Interviewer: The target is a DNA-binding helix-turn-helix protein from Selenomonas, possibly just one domain of it: MLNIERGEGEVRETKKKTNLLVARVASGKTQRQVAQEAQINERVYQNYEYDENEPRIRTAIRIADALGVKDVRSLWGGNPVRA

The starting binder is a nanobody, numbered sequentially along its chain: EVQLVESGGGLVQPGGSLRLSCAASGRTSSINVMGWFRQAPGKGRELVASIITANDEKYYPDSVEGRFTISRDNAKRMVYLQMNSLRAEDTAVYYCAAFVLDSSGKEHAYWGQGTQVTVSS

Structure prediction before any mutation:
Amino acid sequence: MLNIERGEGEVRETKKKTNLLVARVASGKTQRQVAQEAQINERVYQNYEYDENEPRIRTAIRIADALGVKDVRSLWGGNPVRA
Amino acid sequence: EVQLVESGGGLVQPGGSLRLSCAASGRTSSINVMGWFRQAPGKGRELVASIITANDEKYYPDSVEGRFTISRDNAKRMVYLQMNSLRAEDTAVYYCAAFVLDSSGKEHAYWGQGTQVTVSS
Repeated sequence: MLNIERGEGEVRETKKKTNLLVARVASGKTQRQVAQEAQINERVYQNYEYDENEPRIRTAIRIADALGVKDVRSLWGGNPVRA
Repeated sequence: EVQLVESGGGLVQPGGSLRLSCAASGRTSSINVMGWFRQAPGKGRELVASIITANDEKYYPDSVEGRFTISRDNAKRMVYLQMNSLRAEDTAVYYCAAFVLDSSGKEHAYWGQGTQVTVSS
């Protein structure tokens, strides 16, 4: 779910704790470790955690594998949208 | 600020079981991830188990999968690590950790003082 309020410049809210970010922290891995295991640039990976971009499906699968997440929907599935 | 206090460590024989407890206090509602890490002498700290507070999703490395279980009791602000089928290589200082993710996505980690687990015949 996106809380769209008071972004600086563009519609940036206080950043949501993205599911990807939380899962990476829970995996005990650094951004660099996940990026290396998923075969992508660390800065590209960081943009995914910050919700600045979305990975293509094969990259998303590699990231999920690196995190030990079996269901990609837990990372990029539709967030519960109540408003 | 979050304060964490571990307990339950001790000496146990191989194949035995042990349950670690972690009491959390302070601004515990802001915690996004709780976990257990361990550090053997001369080694870095490694994840043993973690739990996402929002949905109770749990993570384990292969080395402990199926043997260790993390759980928590929100009412008591407690996190537990049930350790079964213990092996000598599980010998380490075990630390409780809490992670608070700020609005920019930066993680802030809080650590307990650690509790010793020794698996030895």

Designer: All the structures and binding outcomes here are computed predictions, not measurements.

Interviewer: What happens with E57L in CDR2 and S103P in CDR3?

Designer: Predicted affinity is about the same, so the starting design remains the current lead. E57 only grazes target S74, and leucine finds no steady partner. Proline loses the serine's contact with target T14 and its backbone hydrogen bond to K15, while binder L101 gains contact with target V25. That hydrogen bond seems dispensable, or its loss is offset.

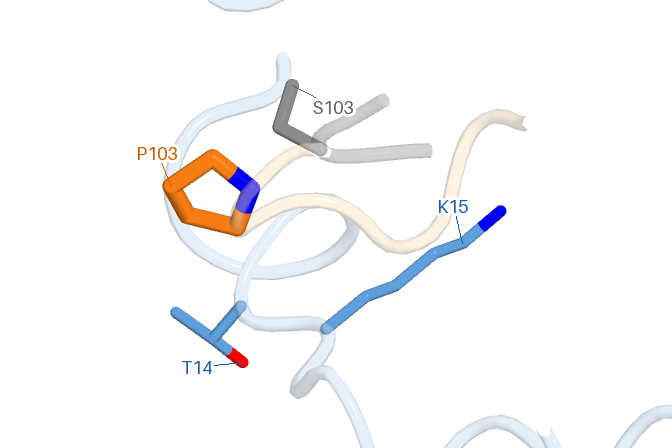
S103P beside target T14 and K15, with the old side chain gray, the new one orange and target residues blue. The close-ups each come from a single predicted structure, whose polar contacts are dashed; the text counts only contacts that most of the models share.

Interviewer: What about N32D and M34L, both in CDR1?

Designer: Predicted affinity increases, and this mutant becomes the current lead. N32 only brushes target K17 and V22, whereas the negatively charged aspartate lies against K17 and forms a salt bridge. Neither residue at 34 touches the target steadily. Binder L101 gains target V25, and binder S103 lets go of T14 and its bond to K15. The salt bridge is the likeliest explanation, though the mutations aren't separated here.

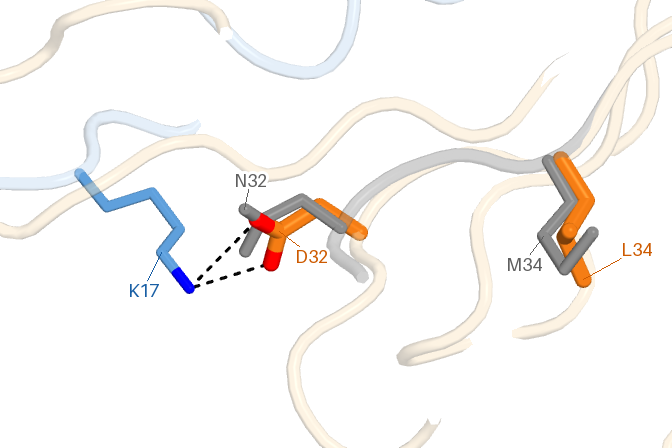
N32D and M34L, shown with target K17.

Interviewer: How does E107G in CDR3 compare with that lead?

Designer: It leaves predicted affinity essentially unchanged and isn't kept. Glycine gives up the glutamate's salt bridge to target R24 and its contact with V25. The pose shifts: binder I52 and Y59 reach target A23 and S27, while binder V33 leaves V25 and L101 leaves K17. The new contacts may compensate, or this salt bridge may be worth little.

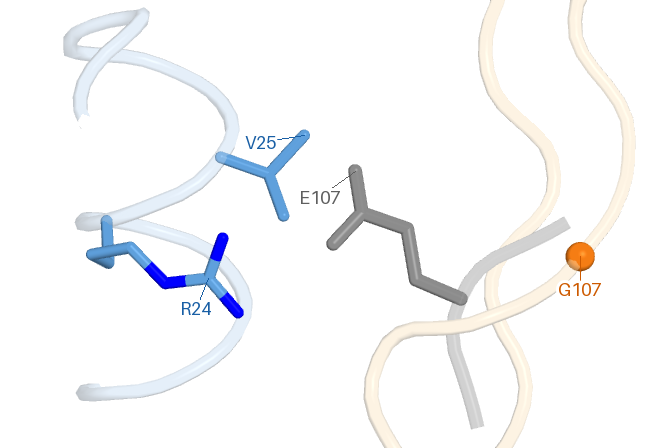
E107G with target R24 and V25.

Interviewer: And L101D, also in CDR3?

Designer: Predicted affinity decreases sharply. The leucine nestles among target K17, L21, V22 and V25, and with aspartate the model can't place the binder reliably. Although a lysine is nearby, the patch is mostly hydrophobic, so it probably can't repay the cost of stripping water from a charged group.

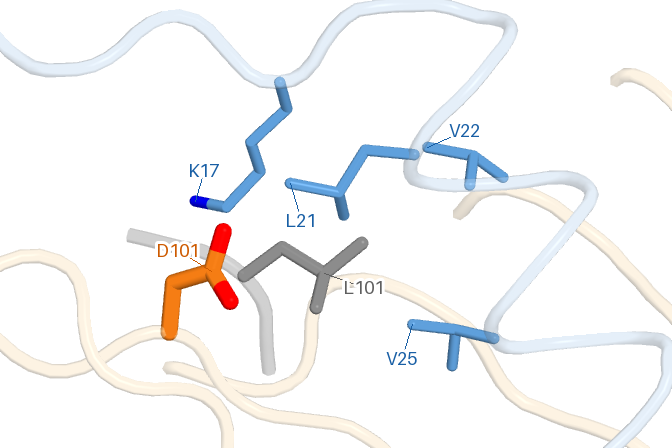
L101D among target K17, L21, V22 and V25.

Interviewer: What do F99Y and S104G do in that loop?

Designer: Predicted affinity holds steady, and the lead stays. Tyrosine rests against target V25 as phenylalanine does, so the added hydroxyl seems tolerated. Position 104 skims target K15 either way, with glycine also brushing Y50.

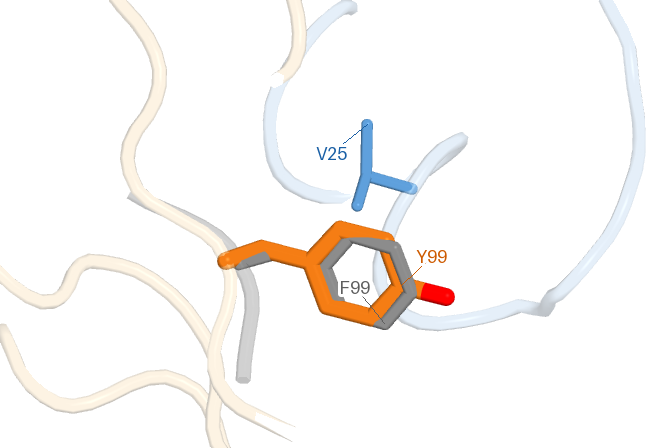
F99Y against target V25.

Interviewer: Suppose the lead takes D32S.

Designer: Then predicted affinity decreases. Short, neutral serine loses the salt bridge and hardly reaches target K17. The pose moves, taking binder Y59 off target V69 and L101 off V25. Since L34 is still present, this supports the aspartate as a real contributor to the earlier gain.

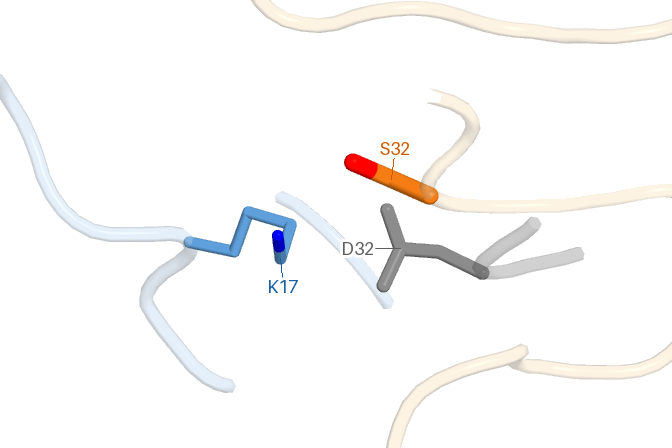
D32S next to target K17.

Interviewer: What comes of I52M in CDR2 together with E107G?

Designer: This pair decreases predicted affinity. Methionine keeps the isoleucine's contacts with target V22 and A26 and adds A23, while glycine again gives up R24 and V25. In the shifted pose, binder Y59 trades target A26 and V69 for S27, and L101 loses K17. E107G alone is neutral, which points to the methionine, at least in this combination. Its longer, more flexible chain may seat the binder less well.

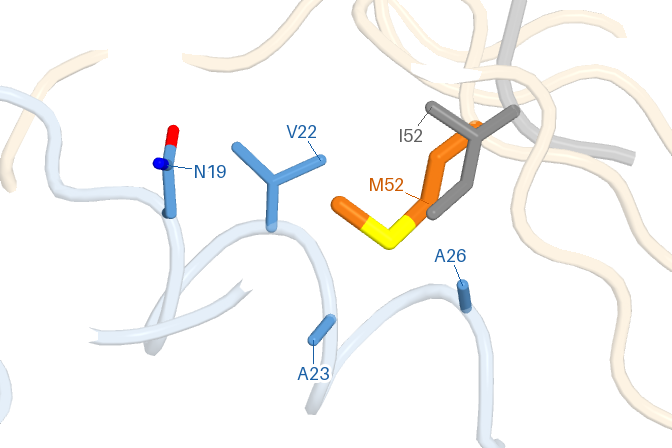
I52M with target N19, V22, A23 and A26.

Interviewer: How about S50D in CDR2 with S103V?

Designer: There is a large decrease in predicted affinity, and no trustworthy pose emerges. In the lead, S50 sits against target A26 and hydrogen bonds to its backbone, whereas S103 only grazes K15 and K16. I suspect the aspartate, which would bring a charge into a close fit and normally can't donate a hydrogen bond, but this mutant doesn't isolate it.

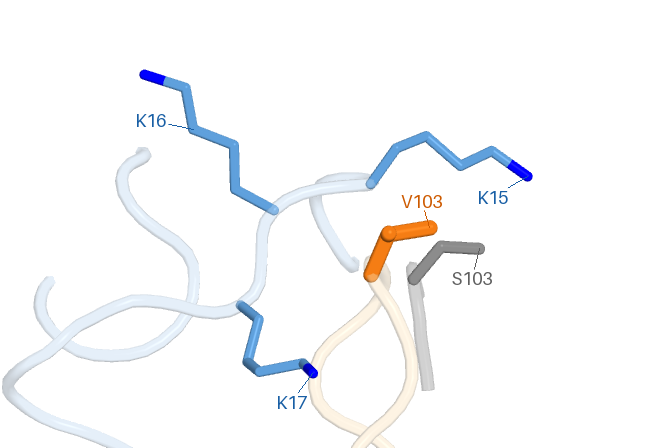
S103V laid onto the earlier design's pose, with target K15, K16 and K17.

Interviewer: And the opposite charge by itself, S50R?

Designer: Predicted affinity again decreases steeply, with no dependable placement of the binder. Arginine can donate hydrogen bonds, but it is far longer than serine. With aspartate also faring badly, I infer that the spot against target A26 suits a small, uncharged side chain.

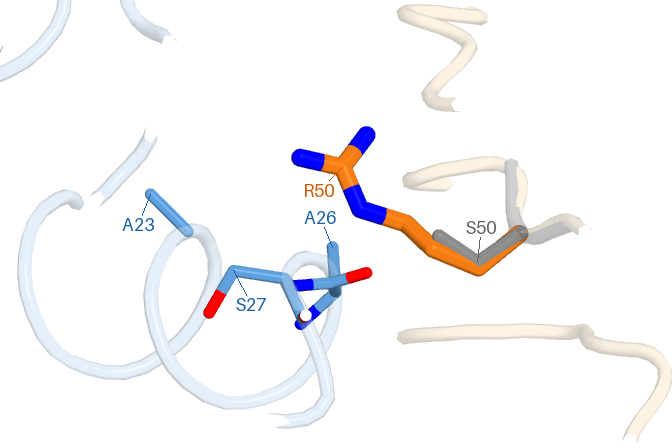
S50R laid onto the earlier design's pose, near target A23, A26 and S27.

Interviewer: What is the result of D32E with S104T?

Designer: A decrease in predicted affinity. Glutamate preserves the contact and salt bridge with target K17, and position 104 just swaps a faint touch on K15 for one on Y50. Yet binder Y59 loses target V69 and L101 loses V25, as happens with D32S. Perhaps the aspartate's length matters along with its charge, though the threonine could share the blame.

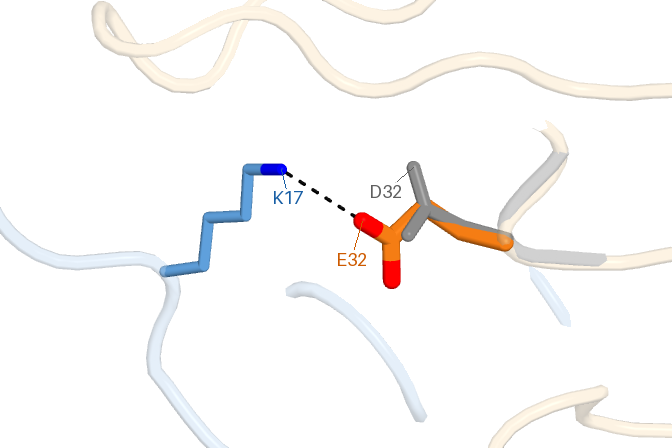
D32E with target K17, the old binder laid onto the new pose.

Interviewer: How does L101P fare?

Designer: Predicted affinity decreases greatly, and the model settles on no convincing pose. Proline is nonpolar, but its short ring probably can't fill the leucine's place among target K17, L21, V22 and V25. It also restricts the backbone, which may bend CDR3 out of shape.

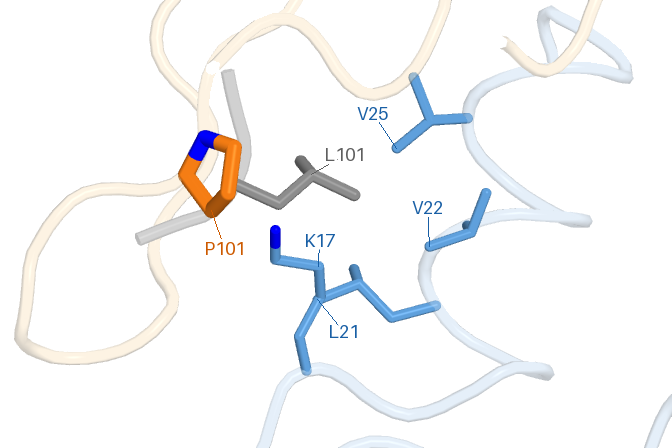
L101P laid onto the earlier design's pose, with target K17, L21, V22 and V25.

Interviewer: What about a large aromatic residue, S103W?

Designer: Predicted affinity hardly moves, so the lead is unchanged. Tryptophan lies along target K15 and K16, which serine only skims. Those are flexible loop lysines, and covering them may bring little benefit.

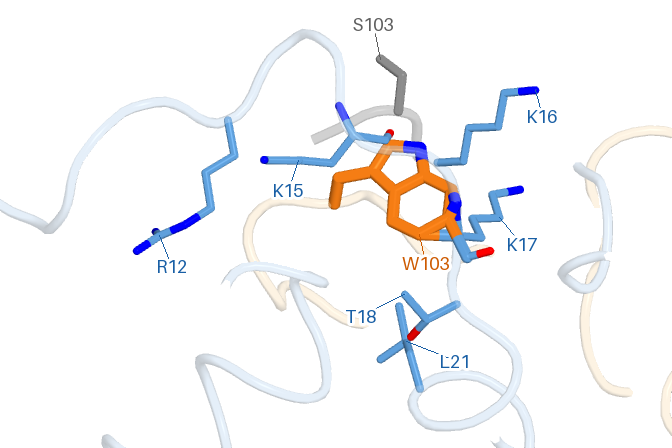
S103W with target R12, K15, K16, K17, T18 and L21, the old binder laid onto the new pose.

Interviewer: And L101I?

Designer: Predicted affinity increases substantially, making this mutant the current lead. Isoleucine touches the same target residues as leucine, K17, L21, V22 and V25, so the contacts alone don't explain the gain. It is equally hydrophobic but branches closer to the backbone, which might improve the fit or steady the loop. Alongside aspartate and proline, it suggests a site sensitive to both greasiness and shape.

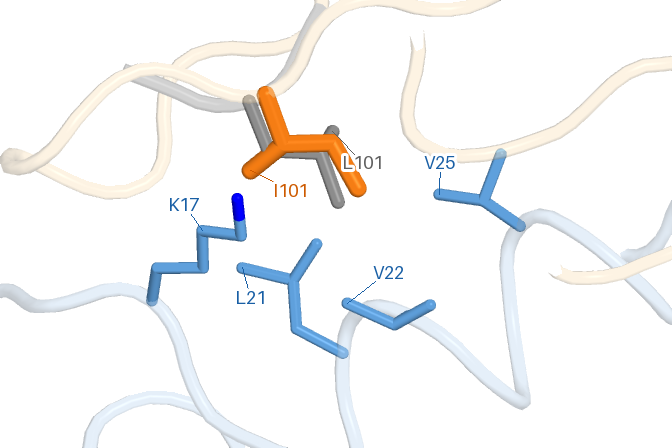
L101I among target K17, L21, V22 and V25.

Interviewer: From there, what do V33I in CDR1 and E107I give?

Designer: No appreciable change in predicted affinity, and neither is kept. I33 adds target V22 to the valine's contacts with V25 and A26. I107 still touches V25, losing the salt bridge to R24 but also removing a negative charge from near target E49. Binder S103 gains a backbone hydrogen bond with target K17. These effects may roughly cancel.

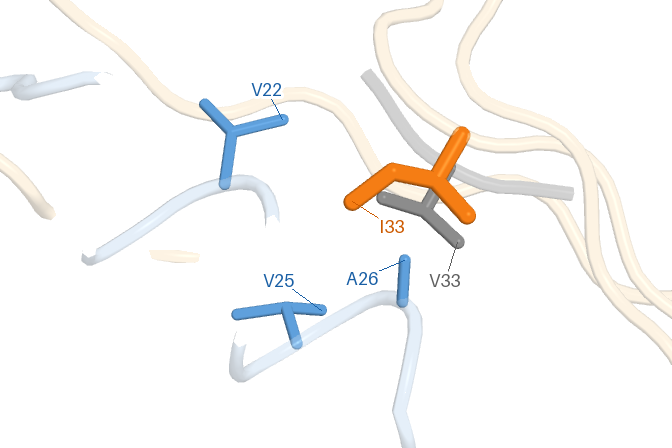
V33I with target V22, V25 and A26.

Interviewer: What does V33F do on its own?

Designer: It decreases predicted affinity markedly. The ring still touches target V25 and A26, but binder S50 loses its close fit with A26, F99 loses V25, and E107 loses its salt bridge to R24. Binder I52 and Y59 pick up target A23 and S27, apparently too little to compensate. The likely problem is bulk: isoleucine is accommodated, whereas phenylalanine seems to wedge its neighbors away from the helix.

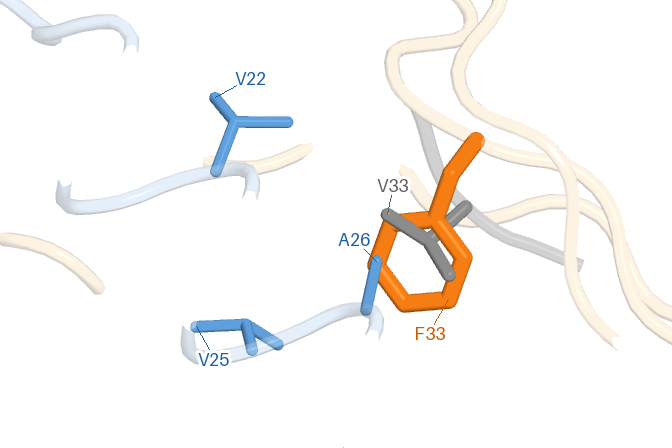
V33F with target V22, V25 and A26.

Interviewer: And S104G alone?

Designer: Predicted affinity stays level, and the lead stands. Serine is in only glancing contact with target E13, K15 and K16, and glycine still brushes the lysines. This side chain appears to contribute little.

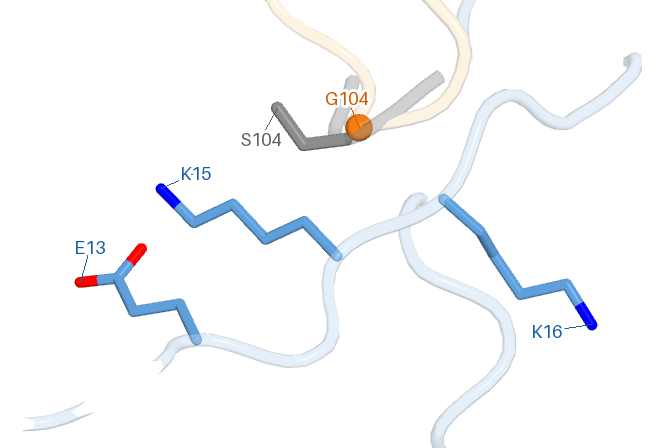
S104G near target E13, K15 and K16.

Interviewer: What happens when F99Y is paired with G105R in CDR3?

Designer: The mutant is about equal to the lead in predicted affinity and isn't carried forward. Y99 keeps the contact with target V25. Where glycine only skirts the target, arginine lies against K15, L21 and Y50 and hydrogen bonds to the backbones of K16 and Y50. Why that brings no gain is unclear, though immobilizing a long, positive side chain near lysines may cost as much as it earns.

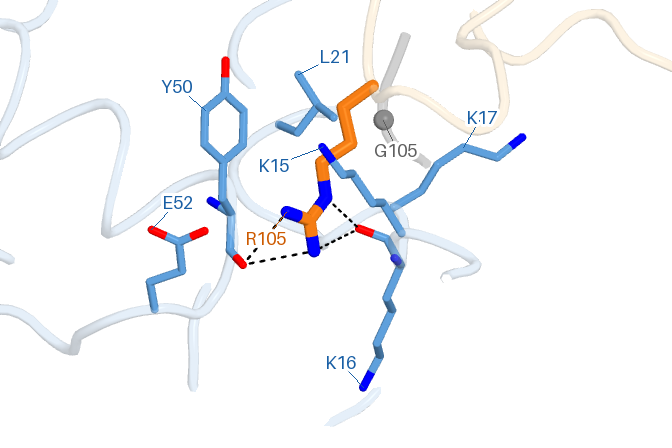
G105R with target K15, K16, K17, L21, Y50 and E52.

Interviewer: And V33F with F99M?

Designer: Predicted affinity decreases heavily, and the model finds no reliable pose. In the lead, V33 and F99 both touch target V25, with V33 also against A26. Flexible methionine might in principle make room for the larger residue at 33, but there is no sign of a rescue. V33F is very damaging alone, so this says little about F99M itself.

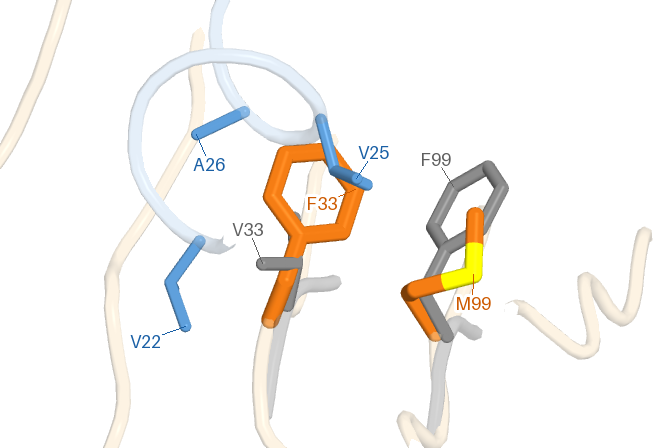
V33F and F99M with target V22, V25 and A26.

Interviewer: Which design comes out best overall?

Designer: The one carrying N32D, M34L and L101I. Its predicted affinity is far higher than the starting design's, though the modelled interface is only moderately confident.

Its sequence is: EVQLVESGGGLVQPGGSLRLSCAASGRTSSIDVLGWFRQAPGKGRELVASIITANDEKYYPDSVEGRFTISRDNAKRMVYLQMNSLRAEDTAVYYCAAFVIDSSGKEHAYWGQGTQVTVSS

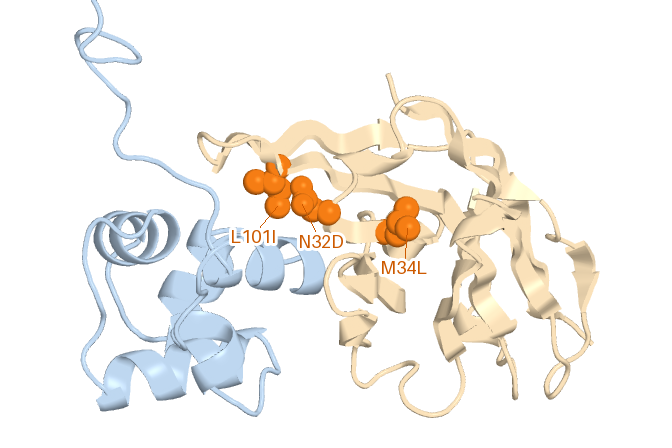
The whole final complex, with the target pale blue, the binder pale orange and side chains that differ from the start as orange spheres.

Interviewer: So what does this target want from a binder?

Designer: The predictions favor a close, mostly hydrophobic fit around the helix bearing target L21, V22, V25 and A26, with a negative charge beside K17. On the binder, that means isoleucine at 101 and aspartate at 32, where serine does worse, as does glutamate in the one pairing tried. Position 33 suits a compact branched residue, and 50 a small serine that bonds to the backbone of target A26. Binder I52 covers target V22 and A26, phenylalanine or tyrosine at 99 covers V25, and Y59 and framework L47 extend the contact to V69 and S27.

Binder positions 103 to 105 and 107 are more forgiving: extra contacts at 103 or 105 bring no predicted gain, and the salt bridge from 107 appears expendable. The predictions argue against aspartate or proline at 101, a charged or bulky residue at 50, phenylalanine at 33, and probably methionine at 52.